# Designing a minibinder for a luciferase domain-containing protein

How should a small protein meet a surface where charged groups, aromatic rings and exposed backbone lie side by side? Lysine and arginine complicate the question, since each offers both a greasy stem and a charged tip. That was the problem posed by our target, a luciferase domain-containing protein from an Acidobacteriota bacterium.

The target sequence: MRNQIQQIQKEVISWNGVTSSPHRFGGIEFRFGDAEIGHLHLGGTLDIPFPISVRKQLLEEGLVEPHHYVPNSGWVTFRAAADNVPRALWLLQLSYLRYALKATRKLEPSGGPRTAALRQVFSELVRLVPRDTEAKEQPA

The 77-residue starting binder: MTAEEKLEELLEFIEENGVEIIDVEEVEKEGRSPAIIHAPDPLDPDDQEDVVFDFDRVKEGESLDVYKSALKDQFGL

A model of the two together, with the target as the first chain:
Amino acid sequence: MRNQIQQIQKEVISWNGVTSSPHRFGGIEFRFGDAEIGHLHLGGTLDIPFPISVRKQLLEEGLVEPHHYVPNSGWVTFRAAADNVPRALWLLQLSYLRYALKATRKLEPSGGPRTAALRQVFSELVRLVPRDTEAKEQPA
Amino acid sequence: MTAEEKLEELLEFIEENGVEIIDVEEVEKEGRSPAIIHAPDPLDPDDQEDVVFDFDRVKEGESLDVYKSALKDQFGL
Repeated sequence: MRNQIQQIQKEVISWNGVTSSPHRFGGIEFRFGDAEIGHLHLGGTLDIPFPISVRKQLLEEGLVEPHHYVPNSGWVTFRAAADNVPRALWLLQLSYLRYALKATRKLEPSGGPRTAALRQVFSELVRLVPRDTEAKEQPA
Repeated sequence: MTAEEKLEELLEFIEENGVEIIDVEEVEKEGRSPAIIHAPDPLDPDDQEDVVFDFDRVKEGESLDVYKSALKDQFGL
């Protein structure tokens, strides 16, 4: 259990523009610039903000749970464990790319080539849901 | 400033920066009252982006500049 928290933290803080800070009760908050892209509790609970439509899709696919405290918001909960670290990272990557998109649109208000490339990466990432293993042969 | 006054100032900041607030929902759950700010997603205006403002994180004497900077990044301002 402790290993998956450190694995997630180490990978996420390596992403360009991402930093971490303390979250309440000893958790870890991940930020892009000053905005929170998600936080990870010491027990492995991962909470991530999404737009309502992305949240709806993730819930329908059984990939996340509603947030226990604000279940009617865009926030979702994922239970990170040693065998599902790739899915935890995938969820955080979805959130990160949204904030990166917002930042590139700020620099490219009419939608330049970097914004278009990031939108394509985000769209492909949403369609390619990792299973608990990396292989395409794992049964659902 | 009270937590409520800080929330009002953050809502004004959001609107002053051109973000149209759809609704503000206050959640009352066992000793805590976070506010959920519902606004259009800057990447897809037909979608909704929620900001959760937790009164426990905004204490008397804390600067709002950090929260405003976070809102700017959250809405791509």

All structures and binding effects here were computed, and experiments might show something different. Each step edited the current lead, initially the starting binder, and was compared with it.

## The binder's loops and second helix

Modeling suggested that, with serine in place of Arg32 and tyrosine in place of Leu43, the binder lost much of its affinity. Arg32 had rested on the target's Tyr69, and Leu43 against its Arg98, Leu101, Lys102 and Arg105. No reliable pose emerged, and neither edit could be blamed alone.

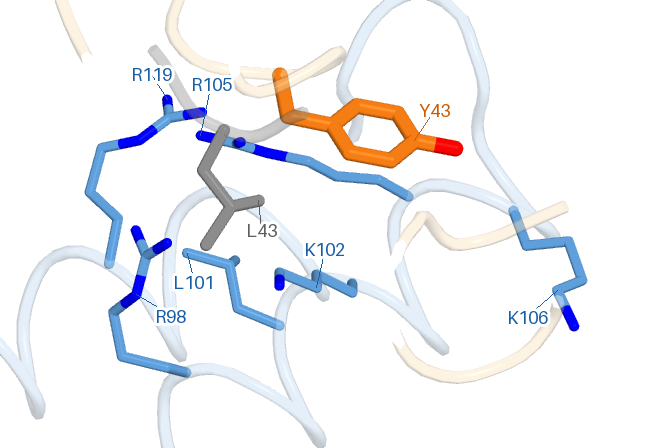
Tyrosine in place of Leu43 near the target's Arg98, Leu101, Lys102 and Arg105, with the old side chain gray, the new one orange and target residues blue. These views use one predicted model apiece and draw its polar contacts as dashes; the text goes by what most predictions agree on, which may be fewer bonds.

Tryptophan in place of Asp56, in the second helix, was worth a look because it severely impaired predicted binding. The aspartate had only grazed the target's Arg24, so its contacts did not explain why the variant could not be placed with confidence.

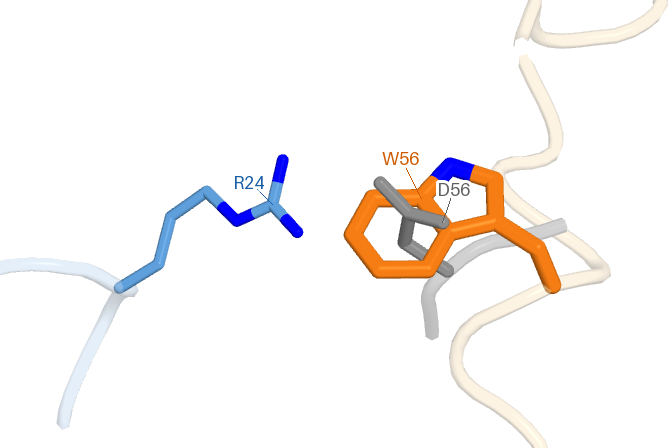
Tryptophan in place of Asp56 near the target's Arg24, overlaid on the earlier pose.

For tryptophan in place of Pro42, the prediction was strongly unfavorable. This loop proline had leaned on the target's Lys102 and hydrogen-bonded through its backbone to Arg105. The variant had no dependable pose, perhaps because proline's ring had shaped the loop.

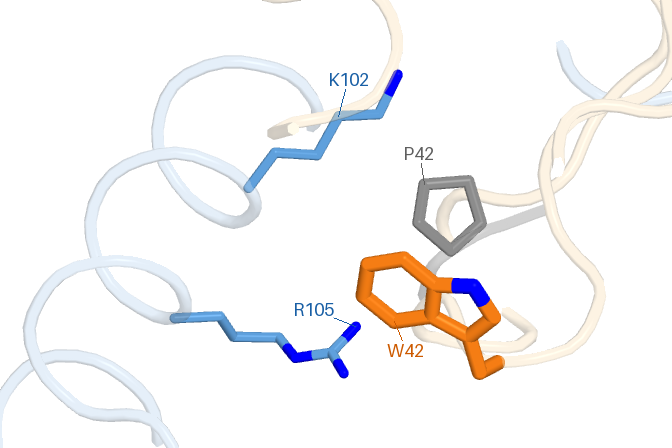
Tryptophan in place of Pro42 beside the target's Lys102 and Arg105, overlaid on the earlier pose.

With tryptophan in place of Leu43, the modeled binder lost affinity sharply. The indole reached the target's Pro51, Val54 and Phe122 but left Lys102 and Arg105. The pose shifted, and the binder's Asp41 lost its salt bridge to the target's Arg98. The extra bulk seemed to displace the loop.

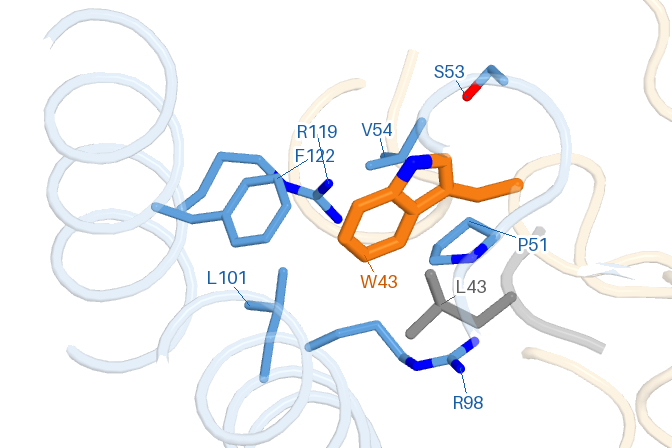
Tryptophan in place of Leu43 among the target's Pro51, Val54, Arg98, Leu101 and Phe122, with the old binder overlaid on the new pose.

Glutamine in place of Asp41 deserved a look because it greatly weakened predicted binding. The aspartate had touched the target's Pro51 and paired with Arg98. A neutral amide cannot form that salt bridge, which may be why no convincing pose was found.

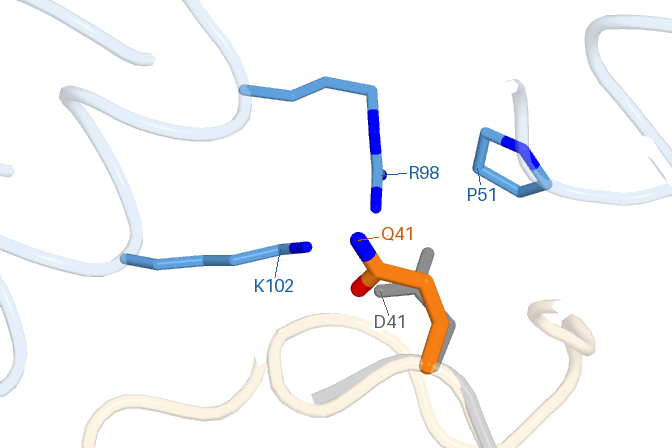
Glutamine in place of Asp41 near the target's Pro51, Arg98 and Lys102, overlaid on the earlier pose.

Glycine in place of Asp54 was also computed to be highly unfavorable, leaving the pose uncertain. It removed a salt bridge to the target's Arg24 and may have loosened the binder's loop as well.

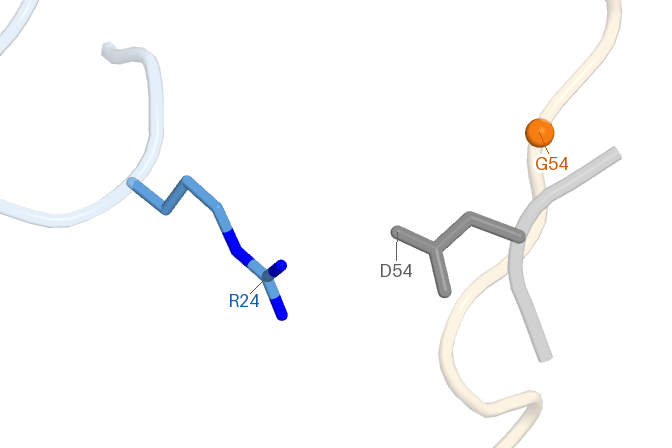
Glycine in place of Asp54 near the target's Arg24, overlaid on the earlier pose.

Modeling suggested that, with valine in place of Leu43 and threonine in place of Val52, affinity fell steeply. The shorter Val43 kept only the target's Leu101 and Lys102. In the binder's third strand, Thr52 traded packing on the target's Val70 for a hydrogen bond to Trp75. Either change could have been responsible.

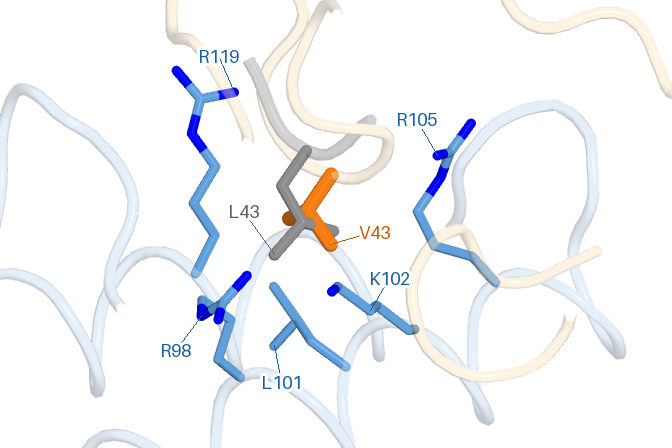
Valine in place of Leu43 near the target's Arg98, Leu101, Lys102 and Arg105.

Alanine in place of Arg57 merited attention because it badly impaired modeled binding. From the second helix, the arginine had paired with the target's Glu29, despite the like charge of nearby Arg31. Alanine could make no such pair, and no trustworthy pose remained.

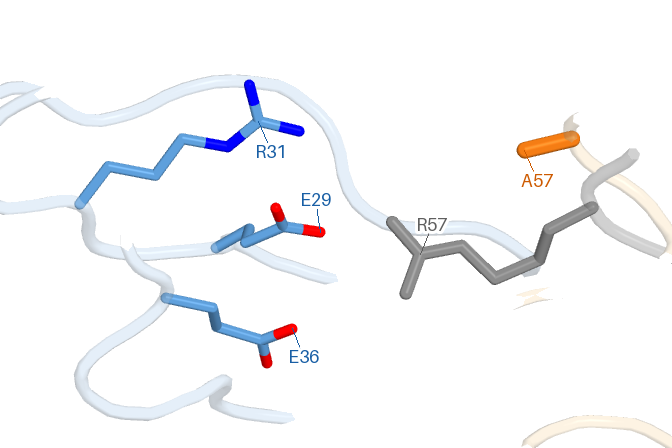
Alanine in place of Arg57 near the target's Glu29, Arg31 and Glu36.

For aspartate in place of Pro42, the forecast was very unfavorable, again without a settled pose. An acid might have suited the target's Lys102 and Arg105, yet it fared as tryptophan had, suggesting that the proline's geometry mattered. The starting binder remained the current lead.

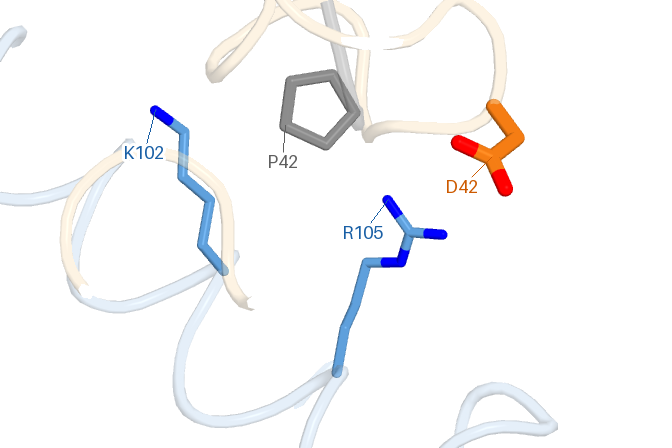
Aspartate in place of Pro42 beside the target's Lys102 and Arg105, overlaid on the earlier pose.

## The third strand and the loop before it

Modeling suggested that, with threonine in place of Asp50, the binder gained affinity. Both residues lay against the target's Ile52 and Ser73 and hydrogen-bonded to the Gly74 backbone. Threonine, uncharged and branched, may have suited this strand better. Elsewhere, the binder's Glu25 and Ile36 picked up the target's Asn72, although Arg57 lost its salt bridge. This became the current lead.

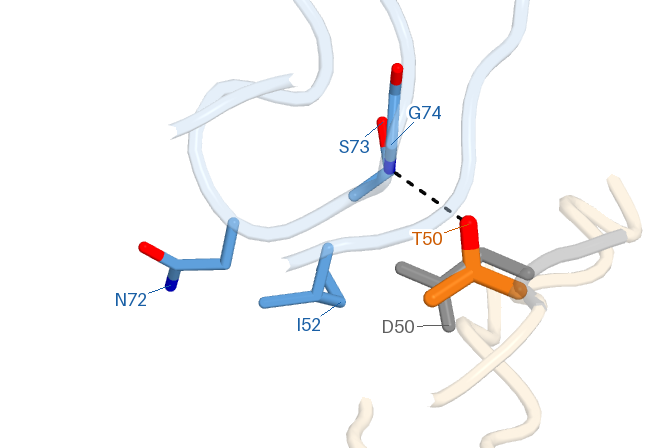
Threonine in place of Asp50 beside the target's Ile52, Asn72, Ser73 and Gly74.

The pairing of aspartate in place of Leu43 and glutamate in place of Asp47 was worth a look because it improved predicted binding. Asp43 exchanged most of leucine's packing for salt bridges to the target's Lys102 and Arg105. Glu47 kept its predecessor's contacts with the target's Pro51, Ile52 and Ser53. This step could not divide the credit, and both edits were carried forward.

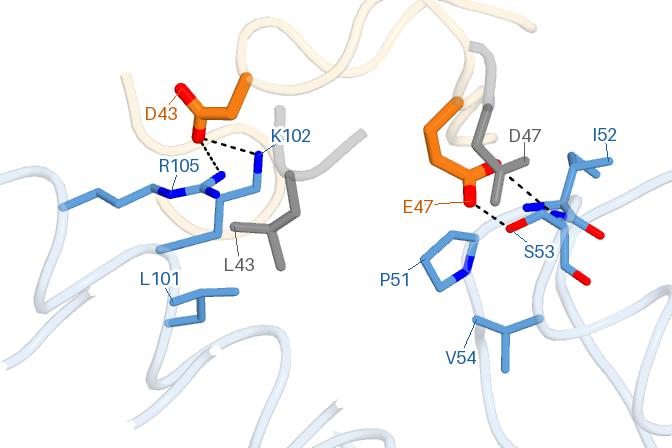
Aspartate in place of Leu43 and glutamate in place of Asp47, near the target's Pro51, Ile52, Ser53, Lys102 and Arg105.

Aspartate in place of Thr50, a reversal, was predicted to be unfavorable. The residue's own contacts again stayed the same, so they did not explain the difference. Threonine had now been preferred in two backgrounds, and it stayed.

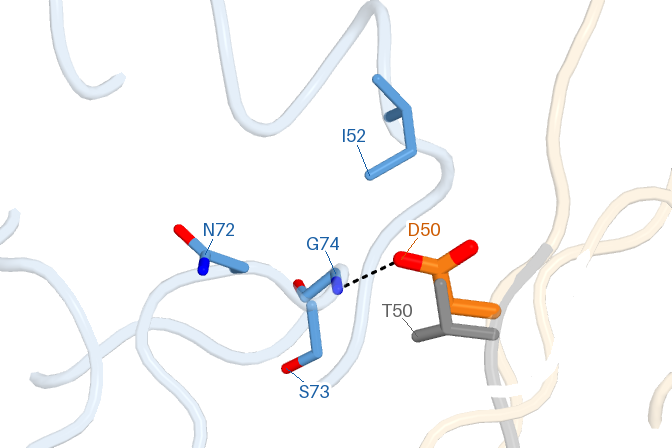
Aspartate in place of Thr50 beside the target's Ile52, Asn72, Ser73 and Gly74.

With leucine in place of Asp43, the modeled binder lost a great deal of affinity. Leucine recovered its old packing but gave up the salt bridges to the target's Lys102 and Arg105. Since the binder's Glu47 was still present, this step isolated the value of Asp43, which probably lay in meeting those charged tips.

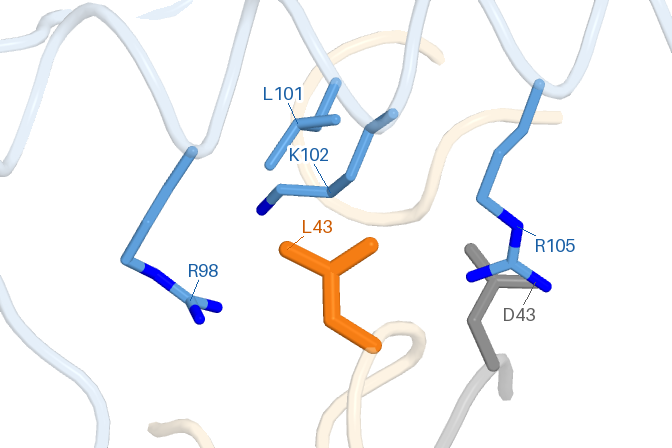
Leucine in place of Asp43 near the target's Arg98, Leu101, Lys102 and Arg105.

## The binder's C-terminal end and strands

Asparagine in place of Asp73, in the third helix, deserved attention because it sharply weakened predicted binding. The aspartate had hydrogen-bonded to the backbone of the target's Asp34, despite their like charges. Asparagine removed that repulsion but made only glancing contacts, and the binder's Asp43 lost its bridge to the target's Lys102. The charge may have helped near the target's lysines.

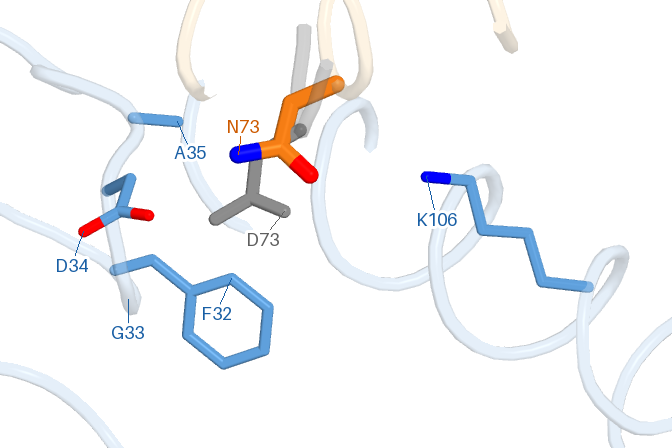
Asparagine in place of Asp73 near the target's Asp34, Ala35 and Lys106.

For methionine in place of Gln48 together with tyrosine in place of Val52, the prediction was strongly unfavorable. Met48 kept the backbone pairing with the target's Ile52, and Tyr52 still met Val70, although the binder's Pro34 lost its contact with that valine. Crowding by the ring was plausible, but neither edit was tested alone.

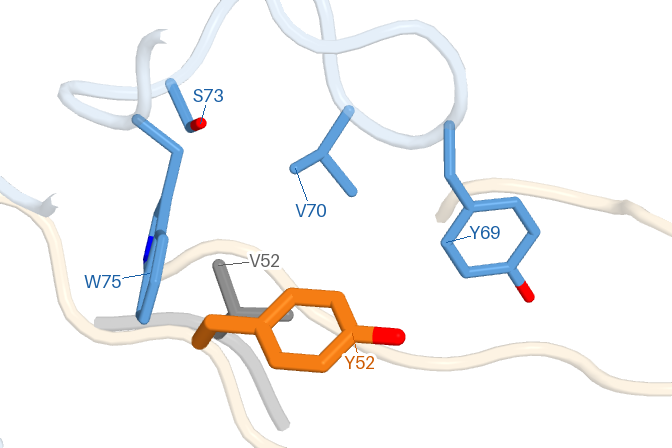
Tyrosine in place of Val52 near the target's Tyr69, Val70, Ser73 and Trp75.

Modeling suggested that, with asparagine in place of Gly76, the binder gained affinity. Near the end of the chain, glycine had only brushed the target's Lys102 and Lys106. Asparagine hydrogen-bonded to Lys102, a likely source of the gain. The binder's Glu47 also paired with the target's Lys56, while Asp41 let go of Lys102. This became the current lead.

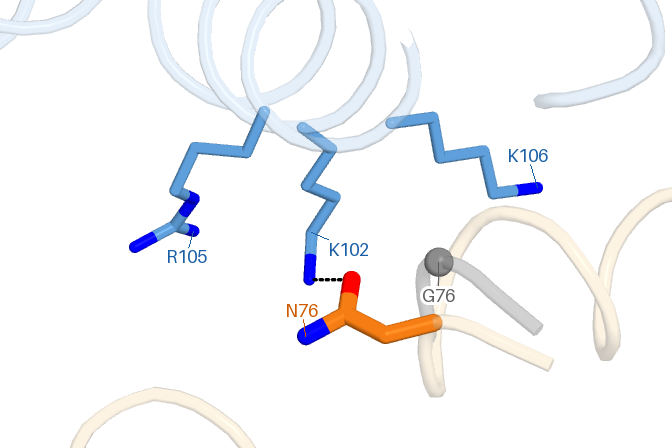
Asparagine in place of Gly76 near the target's Lys102, Arg105 and Lys106.

Valine in place of Glu25, in the first strand, was worth examining because it greatly impaired modeled binding. Glutamate had touched and hydrogen-bonded to the target's Asn72. Valine, short and nonpolar, made no lasting contact, suggesting a need for reach and polarity.

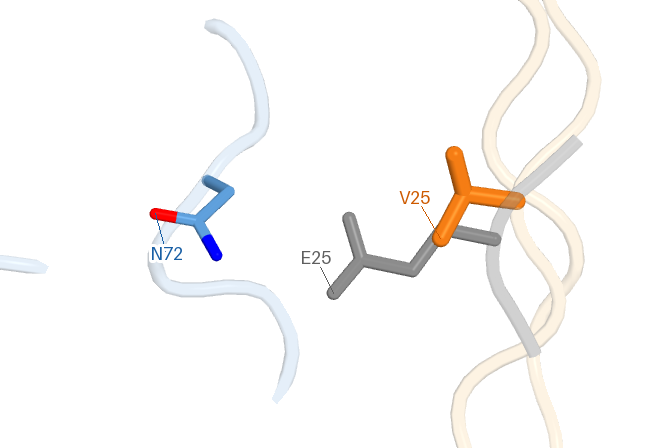
Valine in place of Glu25 near the target's Asn72.

Lysine in place of Glu49 was computed to be highly unfavorable. This third-strand glutamate had rested on the target's Pro51 and paired with Arg98. Reversing its charge presumably turned attraction into repulsion, and no credible pose was found.

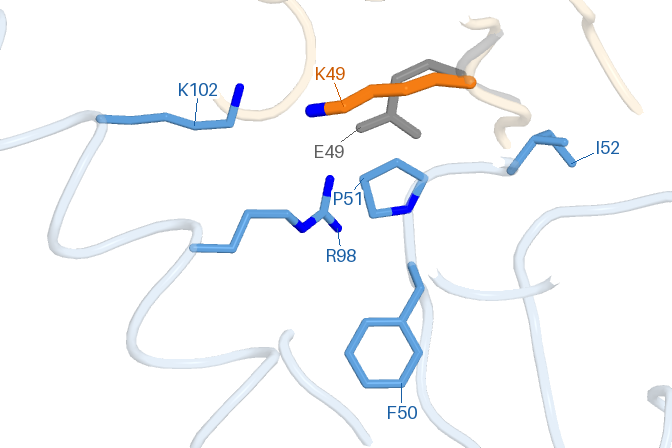
Lysine in place of Glu49 near the target's Pro51, Arg98 and Lys102, overlaid on the earlier pose.

## What this target wants from a binder

The best design carried Asp43, Glu47, Thr50 and Asn76. It had a confidently modeled interface and was predicted to bind far better than the starting binder.

Its sequence: MTAEEKLEELLEFIEENGVEIIDVEEVEKEGRSPAIIHAPDPDDPDEQETVVFDFDRVKEGESLDVYKSALKDQFNL

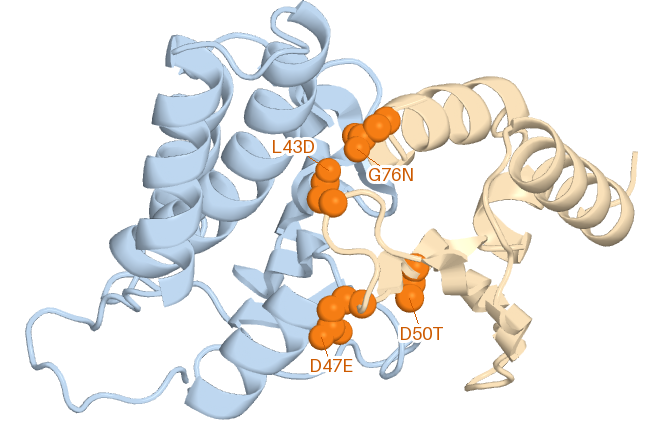
The whole final complex, with the target pale blue, the binder pale orange and side chains that differ from the start as orange spheres.

The predictions favored acids facing the target's basic helix: Asp43 for Lys102 and Arg105, Glu49 for Arg98, and Asp73 for Lys106, with Asn76 adding a hydrogen bond to Lys102. At the center, they favored an uncharged Thr50 against the target's Ile52 and Ser73, flanked by the binder's Gln48, paired with the target's backbone, and Val52, on Val70 and Trp75. Toward the edges, they favored keeping Glu25 for the target's Asn72, Asp54 for Arg24 and Arg57 for Glu29.

The modeling argued against bulky or greasy side chains at binder position 43, tryptophan at 56, replacing Pro42, and neutralizing Asp41 or Asp73 or reversing the charge of Glu49. Yet acid was not favored everywhere: aspartate was predicted to help at 43, but to do worse than proline at 42 and threonine at 50.